User: The target is a HEAT repeat domain-containing protein from a Marinimicrobia bacterium.

Target sequence: MNLHPILESLSHGDKRMVQGVEEVIRILNKDNTLFPIIIEGITNDNELIAMRSADAIEKLTINNPEWLQPYKNTLIKLVNDVKQQEVRWHLCQFIPRLTLSLKERIELTEYFKFYLTDKSRIVVTFTMQALVDLAGNDSTMKSDVRPIIEKLMKVGSSAMQSRGRKLLLKLDS

Starting binder: GFEEKVAKAKALHDKYKAKFDSGEMQPSEAMNIVMGVFGVDAGKAFKFVDKQFFADYTAEQVVEELFS

Structure prediction before any mutation:
């Protein structure tokens, strides 16, 4: 047991997986100086720790998106490098919460396009969301993303079709 | 057995599919339910949720592929 206590809580816990992530979230809401530990946890060799670190980050940054900002460059590189499907899916959700320049949004869009070939339909579905979120209000990026969403809906599952319809509405807004 | 697991998978689909399609339910929530219902680890739960709710596999296909 040579893991940081926060990561130890994510590996096994005394109870169910959900409880371990919830405990880490509680701790970090009280003391965010430990947030760098779960950022490092995304690349842990133990895939369960990596997944649960990403899950905790995603949940914590719904209300604290600014916590991501010091790690922007690390996180951008991570989008390009990560292969683990459970981590990829969470990155799709929280990466767009960063404050990003247009250049950074374009770079991330190119990295996320590689996720569209993932065998996991969860990864592909949440990548559709990330592409739309990164486009934001930029007309050129919206024009690039729209045909991607439309194509995925034509060949995709019912979940992809349903979420794709909502995403097209967002692109039109 | 196989038929029991298929019945459980069908029940989960009937209860949660619309919530997934709407975005109301997150994959992590469903994974926790699947882990409890089938007594499986997180990796298998992820594959279950992926196939049944995001890949349009039938309950029979999911159970055959993951629990056979």
């Amino acid at each position: 047991m040579n893991l940081h206590p926060i990561l130890e809580s994510l590996s096994h816990g005394d109870k169910r997986m959900v409880q371990g992530v919830e405990e880490v979230i509680r701790i970090l809401n009280k003391d965010n100086t430990l947030f760098p530990i779960i950022i490092e946890g995304i690349t842990n060799d133990n895939e369960l720790i990596a997944m649960r670190s990403a899950d905790a980050i995603e949940k914590l940054t719904i209300n604290n998106p600014e916590w991501l900002q010091p790690y922007k460059n690390t996180l951008i590189k991570l989008v390009n490098d990560v292969k683990q499907q459970e981590v990829r899916w969470h990155l799709c959700q929280f990466i767009p919460r960063l404050t990003l320049s247009l250049k950074e949004r374009i770079e991330l869009t190119e990295y996320f396009k590689f996720y569209l070939t993932d065998k996991s339909r969860i990864v592909v579905t949440f990548t559709m969301q990330a592409l739309v979120d990164l486009a934001g209000n930029d007309s050129t990026m919206k024009s690039d993303v729209r045909p991607i969403i439309e194509k995925l809906m034509k060949v995709g599952s019912s979940a992809m079709q349903s979420r794709g319809r909502k995403l097209l509405l967002k692109l039109d807004s | 057995g196989f038929e029991e697991k298929v019945a459980k998978a069908k029940a989960l689909h009937d209860k949660y599919k619309a919530k997934f399609d709407s975005g109301e339910m997150q994959p992590s929530e469903a994974m926790n339910i699947v882990m409890g219902v089938f007594g499986v680890d997180a990796g298998k739960a992820f594959k279950f949720v992926d196939k049944q709710f995001f890949a349009d596999y039938t309950a029979e296909q999911v159970v055959e592929e993951l629990f056979s």

Expert: All structures and outcomes here are computed predictions, untested by experiment.

User: The first candidate has serine in place of the binder's Phe54 and leucine in place of Asp56. Phe54, in helix 3, lies against the target's Arg121, Ile122, Thr125, Phe126 and Ala159, while Asp56 hydrogen-bonds to target Ser158. What happens?

Expert: It is expected to be a much weaker binder than the start, which remains the incumbent. No reliable binding arrangement emerges. Serine cannot fill the ring's space and leucine's side chain cannot hydrogen-bond, so either could be responsible.

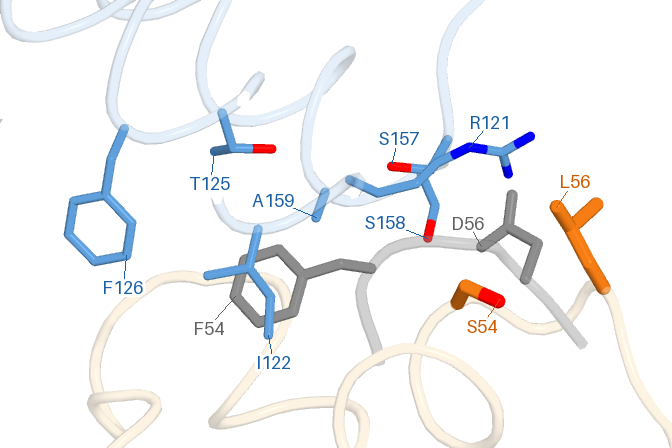
Ser54 and Leu56 near target Arg121, Phe126 and Ser158, with old side chains gray, new ones orange and target residues blue. Throughout, dashed lines are the polar contacts of just the one model drawn; only those that persist from model to model count as bonds in the text.

User: What about valine in place of Phe46 and glutamate in place of Asp50, both in helix 3? Phe46 nestles among the target's Gln85, Glu86, Trp89, Ser120 and Ile122. Asp50 hydrogen-bonds to target Ser120 and the backbone of Arg121 and Ile122.

Expert: Expect a much weaker binder. Val46 only grazes the target, and Glu50 keeps just the bond to Arg121. Valine is probably too small, and glutamate may be too long.

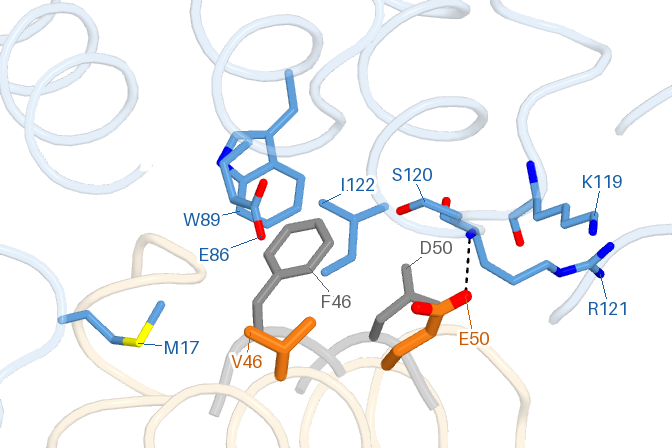
Val46 and Glu50 with target Trp89, Ser120 and Ile122.

User: Suppose we put aspartate in place of Asn32, lysine in place of Gln52 and glycine in place of Ala55. Asn32 touches the target's Val18, Ala55 touches its Arg121, and Gln52 has no lasting partner.

Expert: That is also expected to bind much more weakly. The binder shifts, Asp32 and Lys52 find no stable contacts, and Gly55 hardly reaches Arg121. Lost packing may contribute, but no single cause stands out.

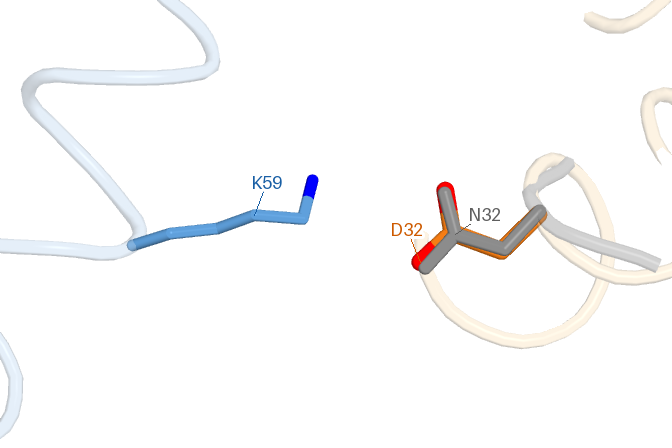
Asp32 and target Lys59, with the old binder overlaid on the new pose.

User: And arginine in place of Asp21 with glycine in place of Asp50? Asp21, in helix 1, bonds through its backbone to the target's Ser162, and Asp50 holds the target's Ser120 loop.

Expert: A much weaker binder is predicted, with no dependable placement. Glycine removes Asp50's hydrogen-bonding side chain, a plausible cause, though Arg21 may share the blame.

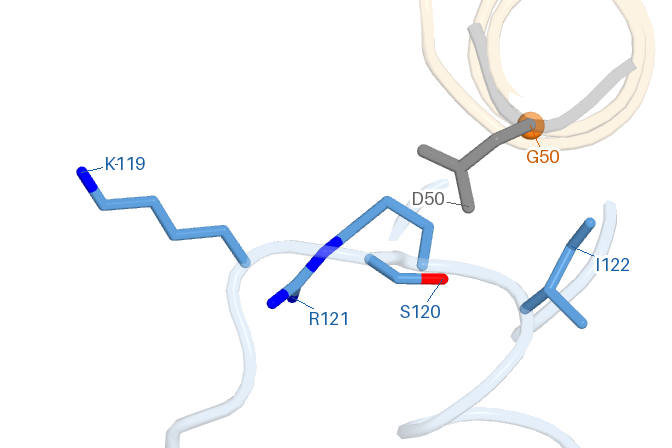
Gly50 near target Ser120, Arg121 and Ile122, overlaid on the incumbent's pose.

User: How about lysine in place of Asp21 and alanine in place of Gly23? Asp21 has that backbone bond, and Gly23, in a loop, brushes the target's Arg163 and Lys166.

Expert: This candidate is expected to be a much weaker binder, again without a trustworthy pose. Lysine may be repelled by that positive patch, or alanine may strain the loop.

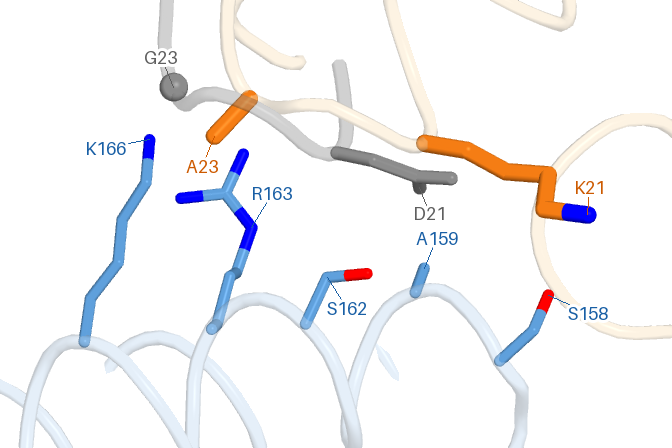
Lys21 and Ala23 near target Ser162, Arg163 and Lys166.

User: Take valine in place of Pro27, tyrosine in place of Phe54 and glutamine in place of Ala55. Pro27, in helix 2, rests on the target's Trp89, Ile122 and Phe126. Phe54 also meets Phe126, and Ala55 meets Arg121.

Expert: The prediction is a weaker binder. Val27 and Gln55 keep their partners, but Tyr54 loses Phe126, and helix 1 loses hydrogen bonds to target Ser158 and Arg163. The added hydroxyl may fit poorly, though its effect is not isolated.

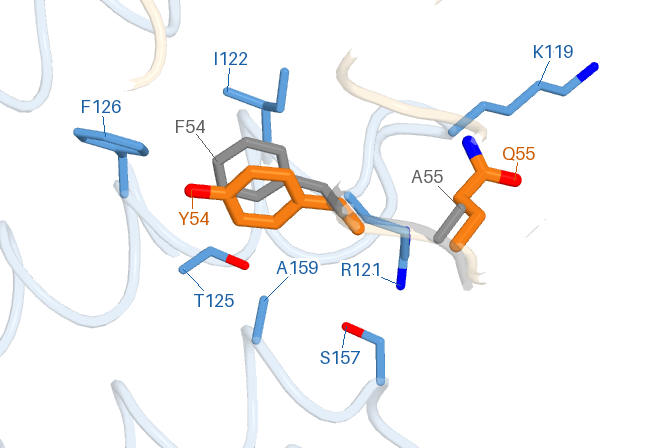
Tyr54 and Gln55 with target Arg121, Ile122 and Phe126.

User: What of serine in place of both Asp41 and Ala42? Asp41, in the loop before helix 3, has no regular contact, and Ala42 touches the target's Met17.

Expert: This one is expected to be a stronger binder and becomes the incumbent. Both serines skim target Asp14, and Ser42 also skims Leu48, while binder Met31 loses target Met51. These faint contacts hardly explain the gain, though removing a negative charge near Asp14 might help.

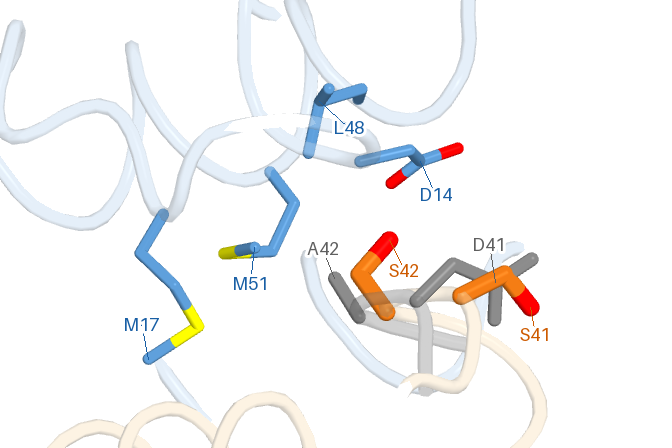
Ser41 and Ser42 with target Asp14, Met17 and Leu48.

User: Now consider glutamate in place of Gly23, aspartate in place of Gln26 and arginine in place of Gly43. Gly23 just reaches the target's Arg163, Gln26 brushes its Gln93 and Phe126, and Gly43 has no steady partner.

Expert: A stronger binder is expected, so these mutations join the serines in the incumbent. Salt bridges link Glu23 to target Arg163, Asp26 to target Lys59, and Arg43 to target Glu47. Binder Ser28 also gains hydrogen bonds to the target's Asp55 and His90. Together, the matched charges probably outweigh Asp26's closeness to the like-charged Asp55.

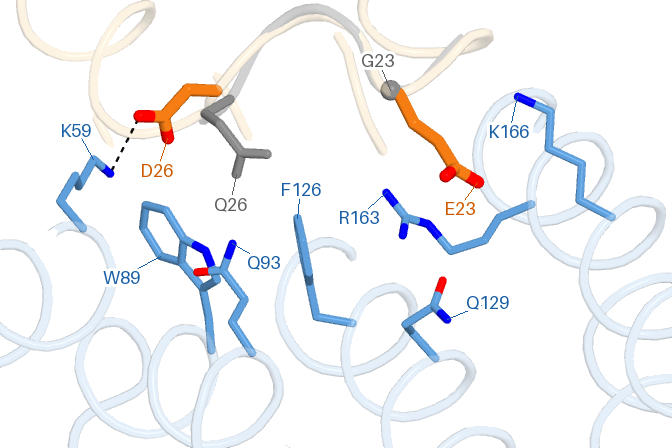
Glu23 and Asp26 with target Lys59 and Arg163.

User: What follows from glutamate in place of Ser22, methionine in place of Pro27 and glutamate in place of Gly36? Ser22's backbone bonds to the target's Lys166, Pro27 rests on its Trp89 and Phe126, and Gly36 makes no lasting contact.

Expert: Predicted binding is much weaker than the incumbent's, and no convincing complex forms. Proline's compact ring may suit that aromatic surface best, but either glutamate could also be at fault.

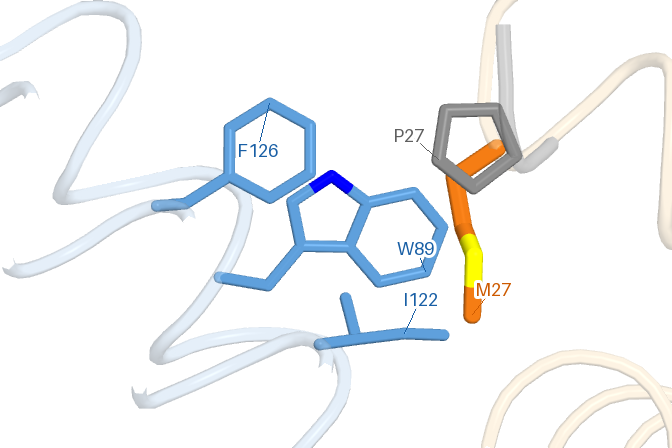
Met27 near target Trp89 and Phe126, overlaid on the incumbent's pose.

User: And asparagine in place of Ser42 with phenylalanine in place of Arg43? Ser42 grazes the target's Leu48, and Arg43 pairs with its Glu47.

Expert: That pair is expected to give a much weaker binder. Asn42 reaches target Met51, but Phe43 makes only glancing contacts, and binder Phe54 loses target Phe126. The missing salt bridge likely contributes.

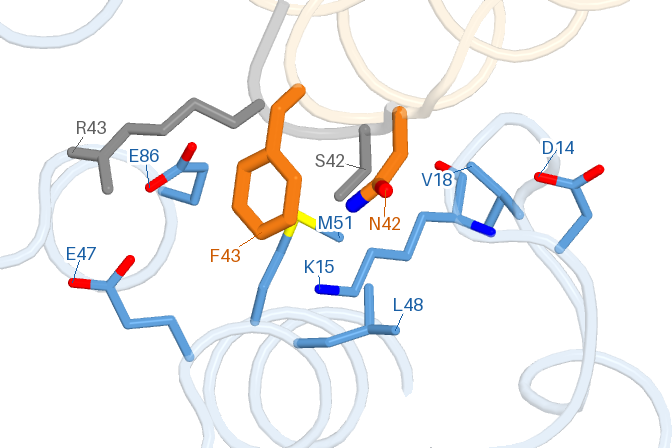
Asn42 and Phe43 with target Glu47, Leu48 and Met51.

User: Say we use aspartate in place of Glu23, which pairs with the target's Arg163, and histidine in place of Phe54, which fills the site around target Ile122 and Phe126.

Expert: The expected result is a much weaker binder. Asp23 keeps the salt bridge, while His54 retains only Arg121 and Ile122. That points toward the smaller, more polar ring as the problem.

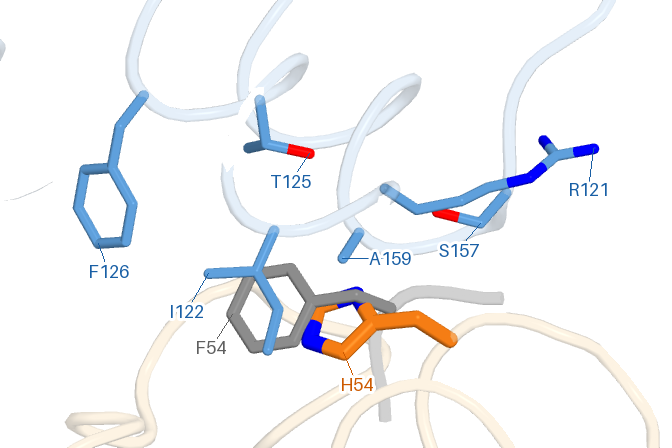
His54 with target Arg121, Ile122 and Phe126.

User: What about alanine in place of Ser28 and glutamate in place of Met35, in helix 2? Ser28 bonds to the target's Asp55 and His90 and touches Trp89. Met35 lightly contacts target Gly13, Asp14, Met17 and Arg52.

Expert: Binding is predicted to be much weaker, with no credible pose. Alanine lacks serine's hydroxyl, and glutamate could bring negative charge near Asp14. Either might matter.

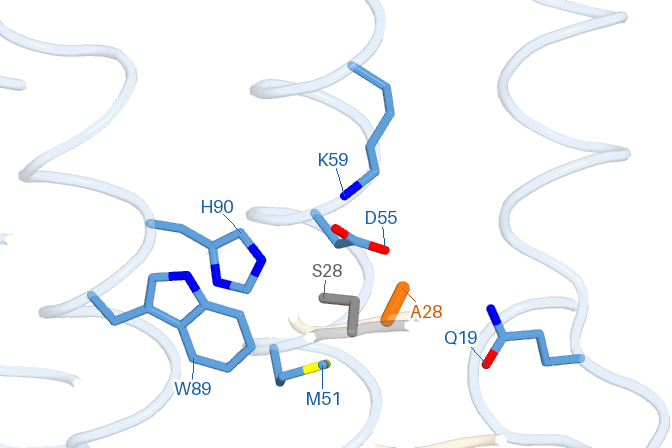
Ala28 near target Asp55, Trp89 and His90, overlaid on the incumbent's pose.

User: How does alanine in place of Asp21 fare with glutamate in place of Asp50? Asp21 bonds to the target's Ser162, and Asp50 to its Ser120, Arg121 and Ile122.

Expert: It is expected to be a much weaker binder. Ala21 loses its bond, and helix 1 also loses those to target Ser158 and Lys166. Glu50 again misses Ile122's backbone, suggesting that aspartate's length fits better.

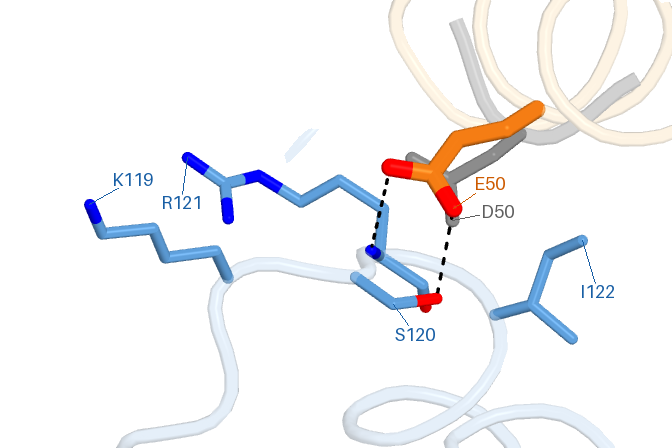
Glu50 with target Ser120, Arg121 and Ile122.

User: Consider leucine in place of Met31 and tyrosine in place of Asp56. Met31 lies against the target's Met51 and Trp89, and Asp56 bonds to the backbone and side chain of target Ser158.

Expert: A much weaker binder is expected, with no settled position on the target. Like leucine earlier, tyrosine at 56 probably cannot reproduce aspartate's bonds, although branching at 31 may hurt too.

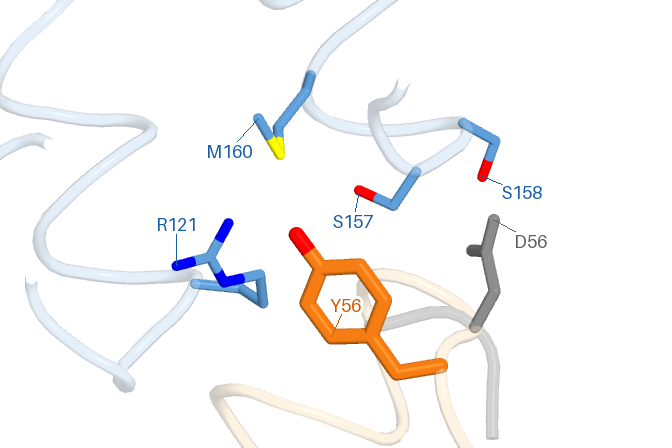
Tyr56 near target Ser157 and Ser158, overlaid on the incumbent's pose.

User: And alanine in place of Gly36, which has no steady contact, with glycine in place of Ala55, which touches the target's Arg121?

Expert: This is expected to be a weaker binder, so the incumbent stays. Ala36 gains no partner, Gly55 only skims target Arg121 and Ser157, and helix 1 loses its bonds to target Ser158, Ser162 and Lys166. Glycine may loosen the binder's loop, though the contacts leave the cause uncertain.

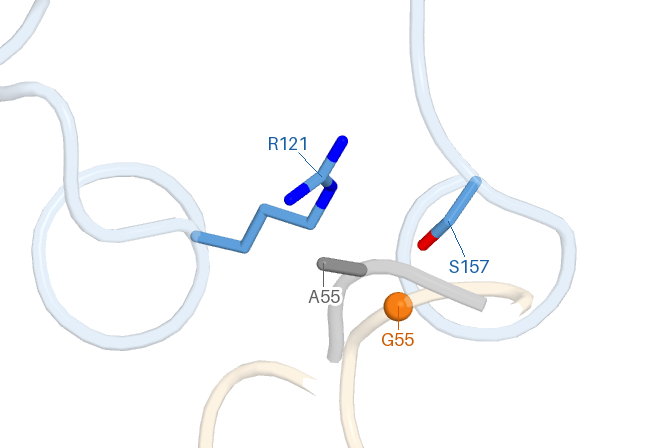
Gly55 with target Arg121 and Ser157.

User: Which design comes out best?

Expert: The one carrying Glu23, Asp26, Ser41, Ser42 and Arg43. It is expected to be a much stronger binder than the start, and its interface is predicted with confidence.

Final binder: GFEEKVAKAKALHDKYKAKFDSEEMDPSEAMNIVMGVFGVSSRKAFKFVDKQFFADYTAEQVVEELFS

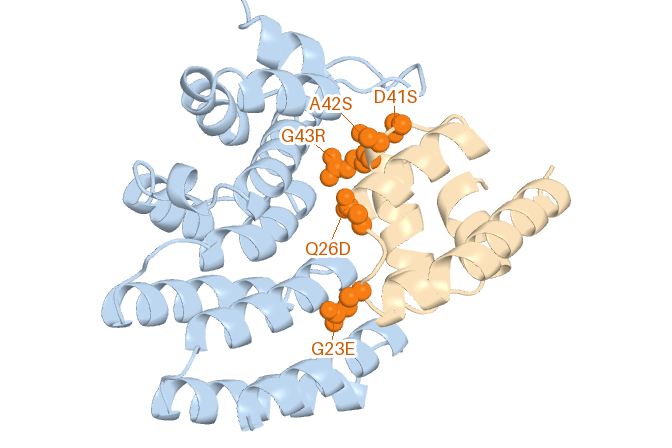
The final complex, with the target pale blue, the binder pale orange and side chains that differ from the start as orange spheres.

User: What does this target want from a binder?

Expert: The predictions favor a nonpolar core: binder Phe46 and Phe54 on either side of target Ile122, with Pro27 and Met31 against target Trp89. They also favor short hydrogen-bonding side chains: Asp50 at the target's Ser120 loop, Asp56 at its Ser158, and Ser28 at its Asp55 and His90. Around these, the binder benefits from acids at 23 and 26 facing target Arg163 and Lys59, arginine at 43 facing target Glu47, and serines at 41 and 42.

Because mutations came in groups, each preference is an inference. The predictions argue against shrinking the phenylalanines, adding polarity at 54, lengthening or removing the side chain at 50, placing bulky groups at 56 or glycine at 55, and replacing Asp21, especially with a positive charge.